Working through a minibinder for a bacterial acetyltransferase

The target is a bacterial acetyltransferase of the family that includes the N-acetylases of ribosomal proteins; the sequence may be one domain of it.

Target sequence: MKILESKRLILRTFEKSDLDAMTAVNQDPKVCEYLPSIGSREETEELINRIMKHHQKKGFSLYAVELKITGEMIGFLGLMRPSFEAHFTPAVEIGWRLSSKYWNQGYATEGAGAVLHYAFTVLQIPEIVSFTVVNNYASRRVMEKIGLKHNPDDDFDHPKLALDSPLSRHVLYRLKKSDY

Starting binder sequence: NKAAEKLNKEQRKKAQDLLNAIANEKGGELEGVTRDDIRPIVEKAFEKSGVSEETIEAAVDMVYEQVQEVVADQ

Co-folded model of the target and the binder:
Amino acid sequence: MKILESKRLILRTFEKSDLDAMTAVNQDPKVCEYLPSIGSREETEELINRIMKHHQKKGFSLYAVELKITGEMIGFLGLMRPSFEAHFTPAVEIGWRLSSKYWNQGYATEGAGAVLHYAFTVLQIPEIVSFTVVNNYASRRVMEKIGLKHNPDDDFDHPKLALDSPLSRHVLYRLKKSDY
Amino acid sequence: NKAAEKLNKEQRKKAQDLLNAIANEKGGELEGVTRDDIRPIVEKAFEKSGVSEETIEAAVDMVYEQVQEVVADQ
């Protein structure tokens, strides 16, 4: 089901038929650089099931991203509640993961901007957060381009990762609906 | 969209693959990319397809229009 669109993208609910395309995205070495593990097909199926269940329960989720001009599914982009407890939870996170073939064309910023607008104007969510590993500068630039702000006092260690993991330290970006 | 309407699905995918490659090679720095830069890349990619000159120019236009979208959003 189509949820929203931007100039070049359709964002829709996930379908079980997305498994092959999403597995390829999760196994892309460039995509995995800042992720704790490479996603197997089985792990991807579990992710899709969680995404679909989240939409059923909350009325929003991560969305499958289709490129309008080719119809290809190129990854996910959307909203989800973090499954872990941290100083900023409960929260609604905006996040994305696109095939590296489609990087450097502004798709993440375009899609994230559209989702942010949807979150504030349609879903009436009072605040959106986004977080990533401290040295994921590409994702941080997208967060900044869509208007989220970083406060160093919000930095945190991901509670699901070991403290000595090189992926442990995260930055947190925020934007309140009232400031949108 | 306009130029892409002149292409079938397979031709659009091939043109998109070329755009993807150009964008990643240049790290998203697409200012100054022209149709004349794009055309030889498209011609080489389509050389075994037996397509018309009109199809080649539509693919060039599709790639160039997308380059302009990327530049405009920067």
């Amino acid at each position: 089901m189509k949820i929203l669109e931007s100039k070049r993208l359709i964002l829709r609910t996930f379908e079980k038929s997305d498994l092959d395309a999403m597995t390829a995205v999760n196994q892309d070495p460039k995509v995995c650089e800042y992720l704790p593990s490479i996603g197997s097909r089985e792990e991807t199926e579990e992710l899709i099931n969680r995404i679909m269940k989240h939409h059923q329960k909350k009325g929003f989720s991560l969305y499958a991203v289709e490129l309008k001009i080719t119809g290809e599914m190129i990854g996910f982009l959307g909203l989800m509640r973090p499954s872990f407890e941290a100083h900023f939870t409960p929260a609604v996170e905006i996040g994305w993961r696109l095939s590296s073939k489609y990087w450097n064309q502004g798709y993440a910023t375009e899609g994230a901007g559209a989702v942010l607008h949807y979150a504030f104007t349609v879903l009436q969510i009072p605040e959106i957060v986004s977080f990533t590993v401290v040295n994921n500068y590409a994702s941080r630039r997208v967060m900044e381009k869509i208007g989220l702000k970083h406060n160093p006092d919000d930095d945190f260690d991901h509670p699901k990762l070991a403290l000595d993991s090189p992926l442990s330290r995260h930055v947190l970006y925020r934007l309140k609906k009232s400031d949108y | 969209n306009k130029a892409a309407e002149k292409l079938n699905k397979e031709q659009r995918k091939k043109a998109q693959d070329l755009l993807n490659a150009i964008a990643n090679e240049k790290g998203g720095e697409l200012e100054g990319v022209t149709r004349d830069d794009i055309r030889p890349i498209v011609e080489k990619a389509f050389e075994k397809s037996g397509v018309s000159e009109e199809t080649i120019e539509a693919a060039v236009d599709m790639v160039y229009e997308q380059v302009q979208e990327v530049v405009a959003d920067q």

Both the structures and the effects on binding described here are computed estimates from models, and no experiment has tested them.

Would N8T + N20D help or hurt the predicted interaction with the target? Asn8 sits in a binder loop and has no steady target contact. Asn20, on helix 2, lies against the target's Lys101 and Tyr102 and hydrogen-bonds to its Gln105.
Result: Hurt, and by a large margin in the predictions. The model no longer settles on a placement for the binder, so no new contacts can be read. Asp is close to Asn in size but swaps a neutral amide for a charged acid, which may disturb the hydrogen bond to Gln105. The starting design remains the current lead.

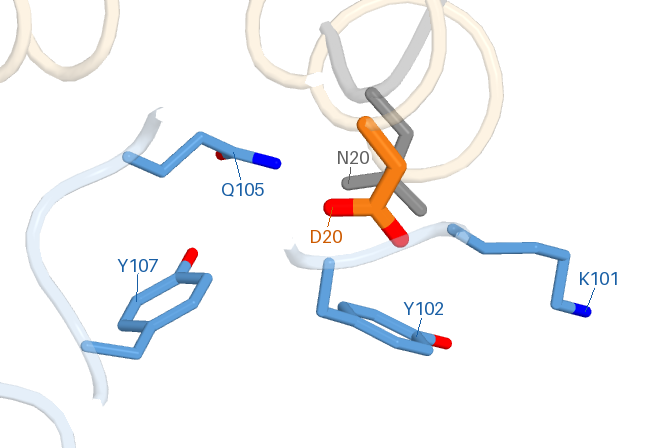
Close-up of N20D laid onto the earlier design's pose, with the old side chain gray, the new one orange, and the target's Lys101, Tyr102, Gln105 and Tyr107 blue. Here and below, any dashes link polar atoms that lie close in one sampled model; the discussion ignores those that don't recur across predictions.

Is K9R + R12Y a predicted gain-of-affinity pair? Both residues are on helix 2 of the binder, at the edge of the contact. Lys9 only grazes the target's Thr70, and Arg12 makes light contact with Ile69 and Thr70.
Result: No, predicted affinity drops sharply, and the binder's position becomes uncertain. K9R keeps the positive charge while R12Y removes one, but such slight starting contacts don't explain so large a loss. The lead is unchanged.

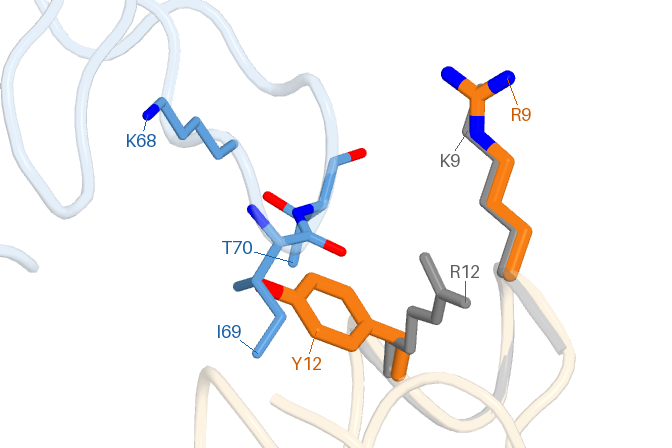
Close-up of K9R and R12Y laid onto the earlier design's pose, with the target's Lys68, Ile69 and Thr70.

Is the L19W + E69G variant predicted to be a poorer binder than the current lead? Leu19, on helix 2, packs against the target's Gln105. Glu69, on helix 4, packs on the target's Lys7 and forms a salt bridge with it.
Result: Yes, a much poorer binder by prediction, with no dependable placement on the target. Trp is far bulkier than Leu, and Gly cannot keep the salt bridge; either change could contribute, and this pair cannot separate them. The lead stays as it was.

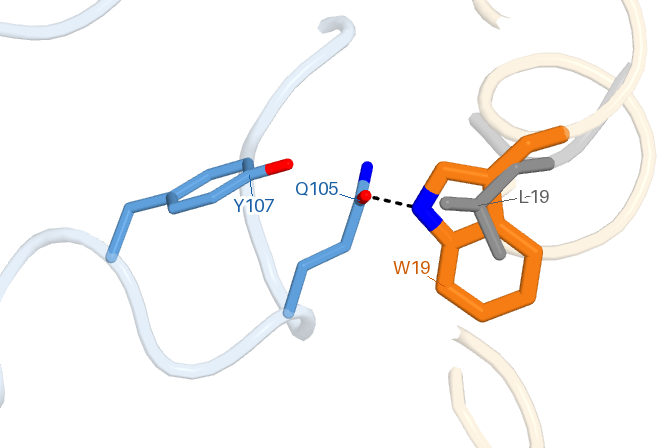
Close-up of L19W, with the target's Gln105 and Tyr107.

Would L18V + V70I help or hurt the predicted interaction? Leu18, on helix 2, has no steady target contact. Val70, on helix 4, packs on the target's Gln105.
Result: Help; the predicted improvement is plain. Val18 still touches nothing steadily, and Ile70 keeps the packing on Gln105. Elsewhere, the binder's Arg12 now hydrogen-bonds to the backbone of the target's Ile69, Gln16 gains a hydrogen bond to Gln105, and Asp73 no longer sits near the target's like-charged Glu110. Ile's slightly larger greasy surface may help, though the two mutations are not tested apart. Both carry forward into the new current lead.

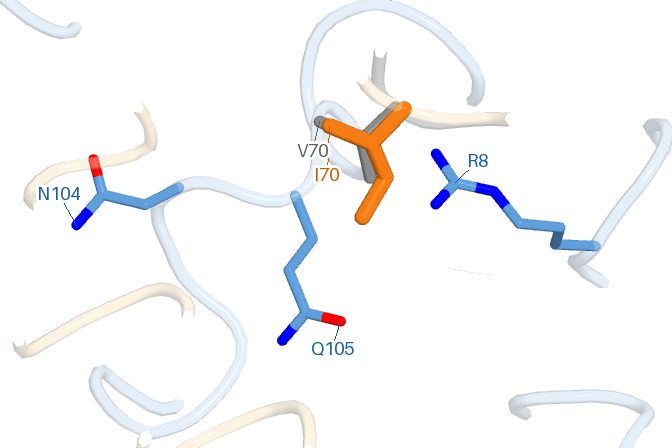
Close-up of V70I, with the target's Arg8, Asn104 and Gln105.

Is K13I + G27N a predicted gain-of-affinity pair? Lys13, on helix 2, lies against the target's Thr70 and Glu72. Gly27, in a loop, just brushes Asn104.
Result: Yes, predicted affinity improves plainly. Ile13 packs on the same two target residues, and Asn27 still only brushes Asn104. One cost appears: the binder's Asp17 now sits near Glu72, which is also negative. Since Ile gives up Lys's attraction to Glu72, the gain may come from greasy packing, but G27N could also contribute. Both mutations join L18V and V70I in the current lead.

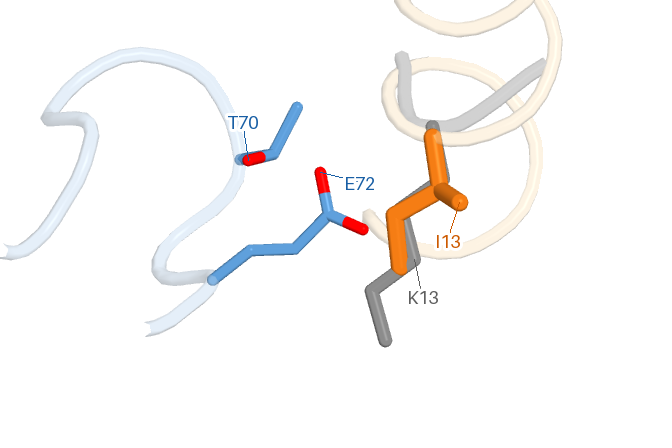
Close-up of K13I, with the target's Thr70 and Glu72.

Is the Q16N + N20D variant predicted to be a poorer binder than the current lead? Gln16, on helix 2, packs on the target's Leu67 and Thr70 and hydrogen-bonds to Gln105 and Tyr107. Asn20, one turn along, packs on Lys101 and Tyr102 and hydrogen-bonds to Gln105.
Result: Yes, far poorer by prediction, and the model loses its grip on where the binder sits. Asn has the same amide as Gln on a shorter side chain, so it may not reach the same partners. The share owed to N20D is unknown. The lead holds.

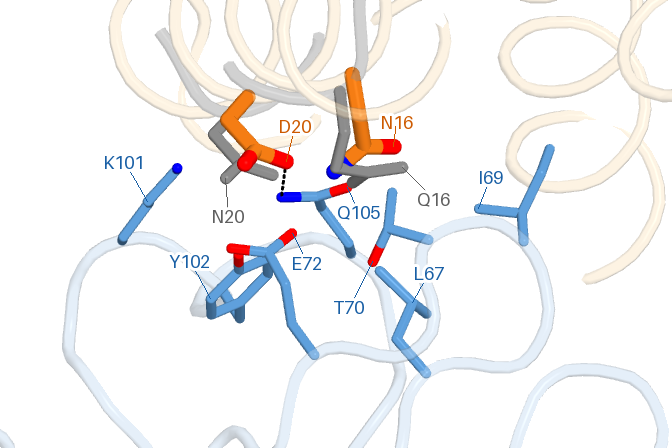
Close-up of Q16N and N20D, with the target's Leu67, Ile69, Thr70, Glu72, Lys101, Tyr102 and Gln105.

Would R12N + Q16M help or hurt the predicted interaction? In the lead, Arg12 hydrogen-bonds to the backbone of the target's Ile69. Gln16 has the packing and the two hydrogen bonds just described.
Result: Hurt, with a large predicted loss and no reliable pose. Met is about as long as Gln but lacks its amide, so the hydrogen bonds to Gln105 and Tyr107 would probably go. R12N changes a contact residue too, so the blame stays shared. The lead is unchanged.

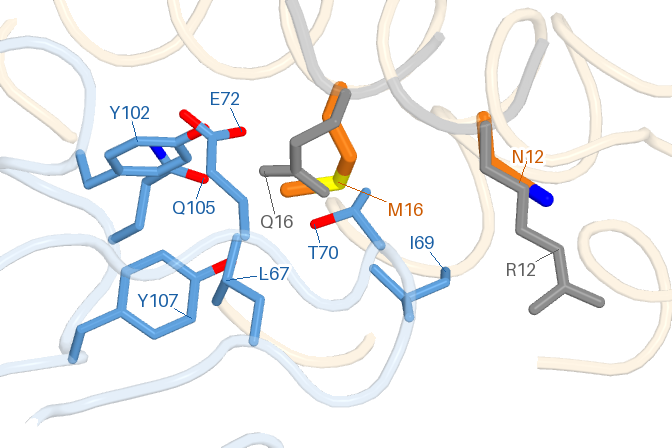
Close-up of Q16M and R12N, with the target's Leu67, Ile69, Thr70, Glu72, Tyr102, Gln105 and Tyr107.

Is R12E + N24S a predicted gain-of-affinity pair? Arg12 makes its hydrogen bond to the backbone of Ile69. Asn24, near the end of helix 2, hydrogen-bonds to the backbone of the target's Ser100 and Lys101 and to Asn104.
Result: No, predicted affinity falls steeply, and the binder is modeled in a different pose. There, Glu12 has no steady contact and Ser24 packs on the target's Tyr118, away from the original site. Ser is smaller than Asn and has no amide, which may make Asn24's set of hydrogen bonds hard to replace; R12E also reverses a charge. The lead stays.

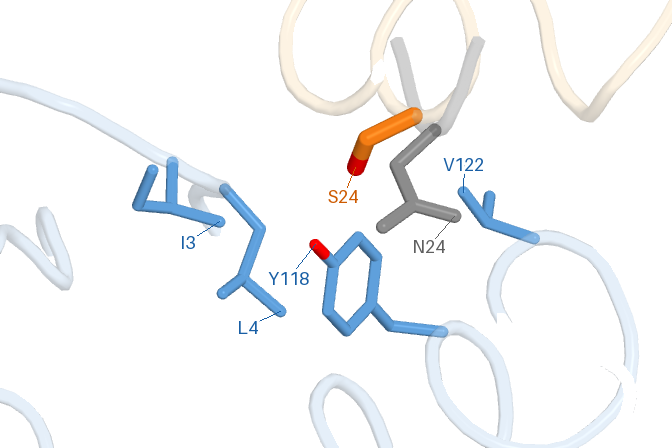
Close-up of N24S, with the old binder laid onto the new pose and the target's Ile3, Leu4, Tyr118 and Val122.

Is the K9Q + N20Q variant predicted to be a poorer binder than the current lead? Lys9 still only grazes Thr70. Asn20 still packs on Lys101 and Tyr102 and hydrogen-bonds to Gln105.
Result: Yes, much poorer by prediction, and its placement is unclear. Gln keeps Asn's amide but is longer, so the site may be sensitive to length as well as chemistry. K9Q also removes a positive charge, and its part is unresolved. The lead remains.

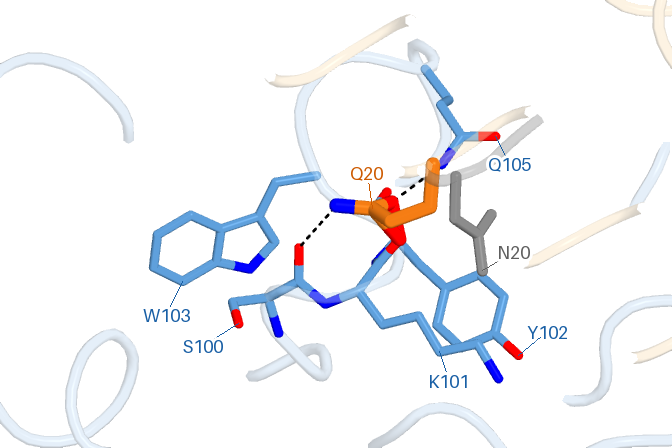
Close-up of N20Q, with the target's Ser100, Lys101, Tyr102, Trp103 and Gln105.

Would G50K + E65L help or hurt the predicted interaction? Gly50 is in a loop and Glu65 is on helix 4. Neither has a steady target contact.
Result: Neither, really; the variant is predicted to bind about as well as the lead. The new Lys50 and Leu65 also touch nothing steadily, which fits the small effect. The binder's Glu69 does regain its packing and salt bridge with the target's Lys7, without a clear predicted benefit. These mutations are not carried forward.

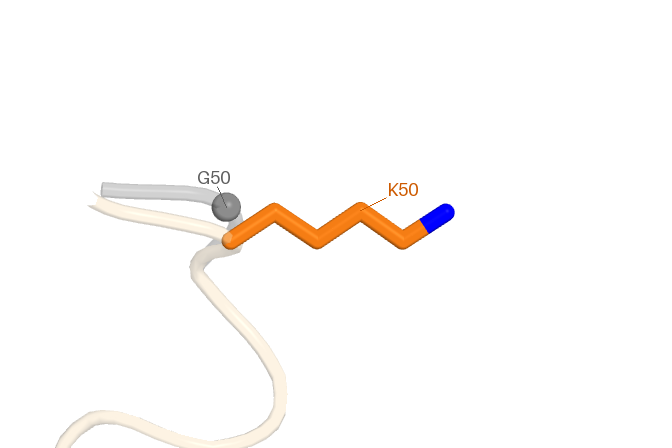
Close-up of G50K, where no target residue is close enough to be drawn.

Is I13Y + D73E a predicted gain-of-affinity pair? Ile13 packs on the target's Thr70 and Glu72. Asp73, near the end of helix 4, lightly touches Lys7.
Result: No, it reduces predicted affinity, plainly but less drastically than the variants that lose their pose. Tyr13 keeps both packing contacts and adds a hydrogen bond to the backbone of Thr70, while Glu73 has no steady contact. Gln16 also packs on Tyr102, Glu69 pairs with Lys7, and Asp17 is no longer close to Glu72. These contacts look favorable, so they don't explain the decline. The lead is kept.

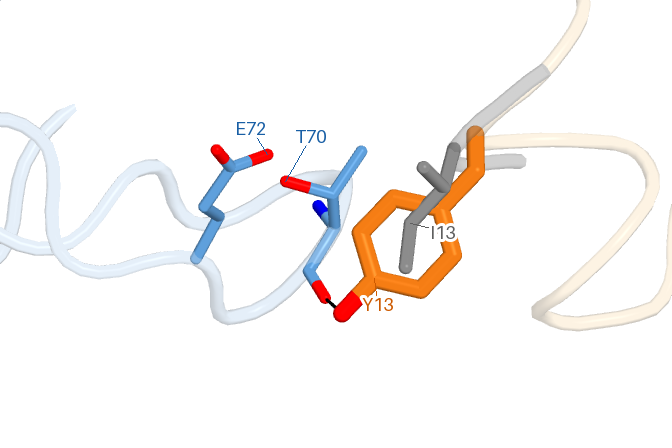
Close-up of I13Y, with the target's Thr70 and Glu72.

Is the A23L + N24F variant predicted to be a poorer binder than the current lead? Ala23, on helix 2, packs on the target's Gln105. Its neighbor Asn24 hydrogen-bonds to the backbone of Ser100 and Lys101 and to Asn104.
Result: Yes, far poorer by prediction, with no trustworthy pose. Phe is large and cannot hydrogen-bond through its side chain, so Asn24's polar contacts would be lost; Leu23 adds bulk as well. The lead is unchanged.

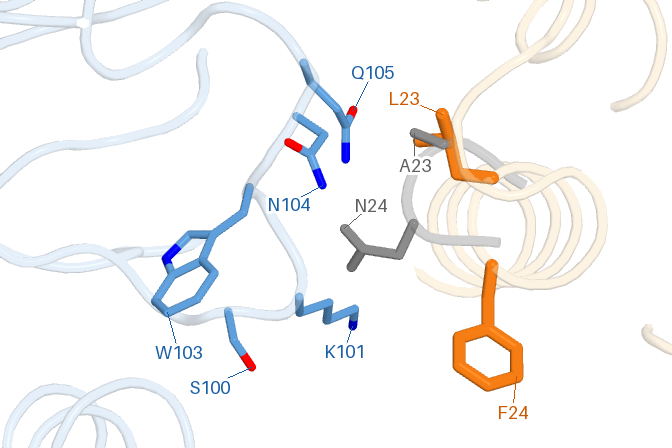
Close-up of A23L and N24F, with the target's Ser100, Lys101, Trp103, Asn104 and Gln105.

Would L19Y + E69A help or hurt the predicted interaction? Leu19 packs on the target's Gln105. Glu69 in the lead only lightly touches Lys7.
Result: Hurt, with a large predicted loss and an unsettled pose. Tyr is bigger than Leu and brings a polar hydroxyl, so it may not fit where Leu packs. E69A removes a negative charge near Lys7 and cannot be ruled out as a contributor. The lead stands.

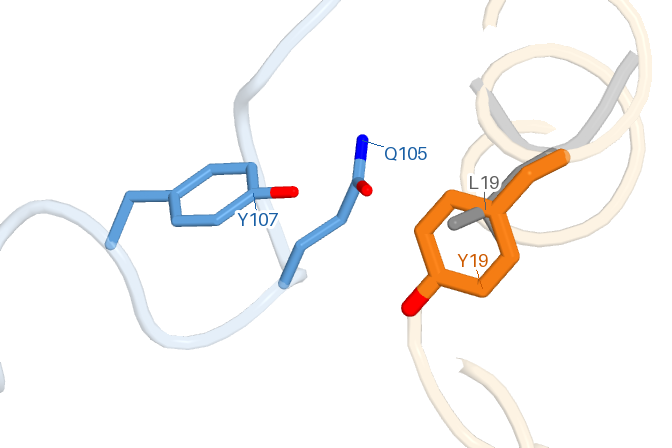
Close-up of L19Y, with the target's Gln105 and Tyr107.

Is A23E + Q66V a predicted gain-of-affinity pair? Ala23 packs on the target's Gln105. Gln66, on helix 4, lightly touches Ile69 and Tyr107.
Result: No, predicted affinity drops heavily and the binding position is lost. Glu puts a longer, charged side chain where a small, uncharged one had packed, a likely source of trouble, though Q66V changes the interface as well. The lead remains.

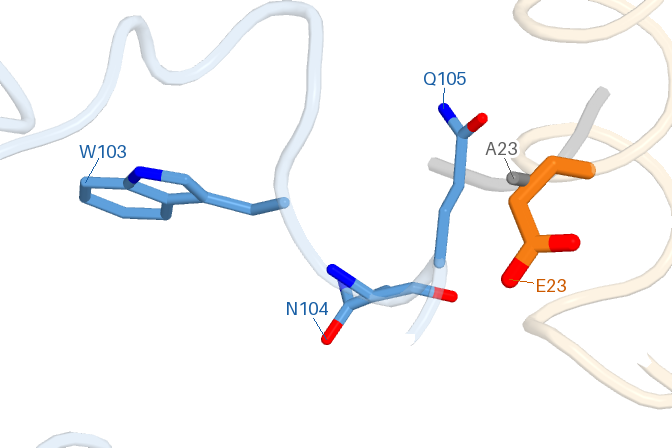
Close-up of A23E, with the target's Trp103, Asn104 and Gln105.

Is the L19Y + M62F variant predicted to be a poorer binder than the current lead? Leu19 packs on the target's Gln105. Met62, on helix 4, packs on Ile69.
Result: Yes, much poorer by prediction, again without a pose to rely on. Both mutations put a rigid aromatic ring in place of a flexible aliphatic side chain, which may fit less well, but the pair does not show which matters more. The lead is kept.

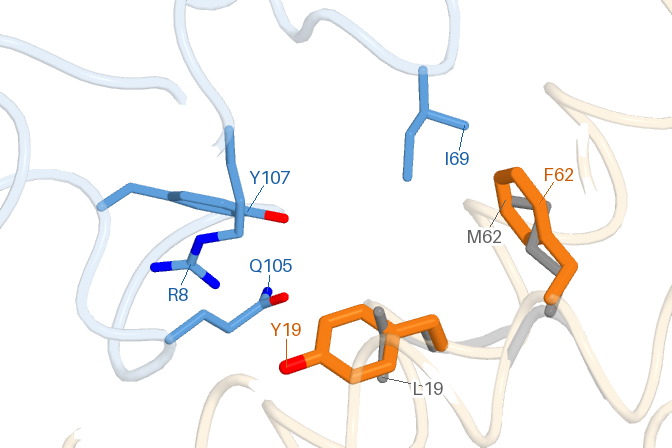
Close-up of L19Y and M62F, with the target's Arg8, Ile69, Gln105 and Tyr107.

Would N20T + I70H help or hurt the predicted interaction? Asn20 packs on Lys101 and Tyr102 and hydrogen-bonds to Gln105. Ile70 also packs on Gln105.
Result: Hurt, by a wide predicted margin, with no clear placement. Thr lacks Asn's amide, and His is more polar than Ile, so either contact with Gln105 could suffer. The lead is unchanged.

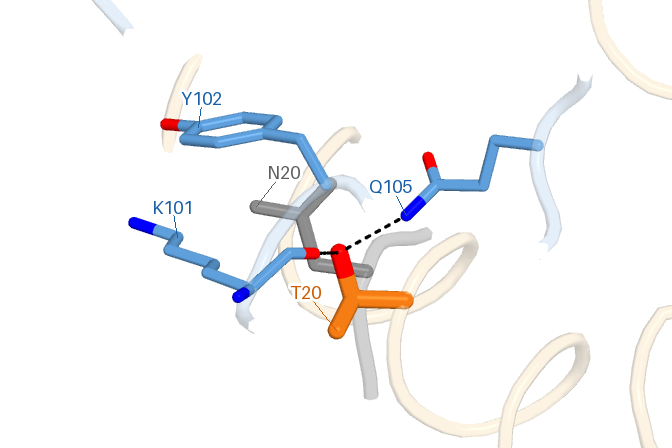
Close-up of N20T, with the target's Lys101, Tyr102 and Gln105.

The overall best design is therefore the starting binder with L18V, V70I, K13I and G27N, predicted to bind far better than the start.

Final binder sequence: NKAAEKLNKEQRIKAQDVLNAIANEKNGELEGVTRDDIRPIVEKAFEKSGVSEETIEAAVDMVYEQVQEIVADQ

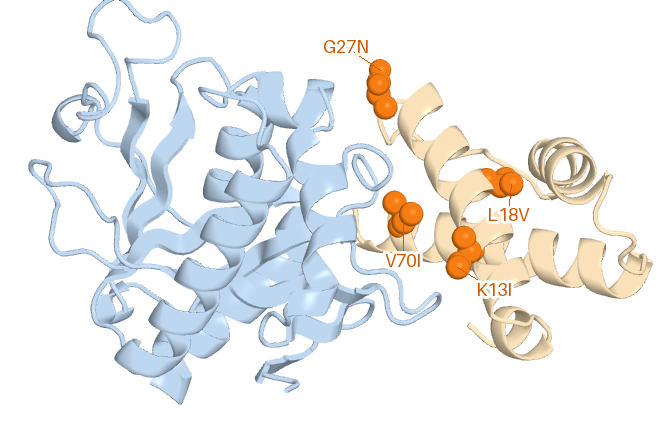
The whole final complex, with the target pale blue, the binder pale orange, and the side chains that differ from the start shown as orange spheres.

What does this target want from a binder? The predictions favor a helix 2 that presents a precise mix of polar and greasy side chains. Gln16 and Asn20 serve the target's Gln105, Tyr107, Lys101 and Tyr102, and Asn24 serves the loop at Ser100, Lys101 and Asn104. Keep these amides at their present lengths: every variant that changes one is predicted to lose badly, although each also carries a second mutation. Arg12, which reaches the backbone of Ile69, is best kept for the same reason, with the same doubt.

Around Gln105, the predictions favor Leu19, a small Ala23 and an aliphatic residue at 70, where Ile is in the best design. Avoid aromatic residues at 19 and larger or charged ones at 23. Met62 suits Ile69 better than Phe in the one pair that tests it. At 13, facing Thr70 and Glu72, Ile appears in better company than Lys or Tyr, but no variant isolates it. Positions with no steady contact, such as 50 and 65, seem tolerant. Finally, an added contact is not a guarantee: the Tyr13 variant gains several and is still predicted to bind less well.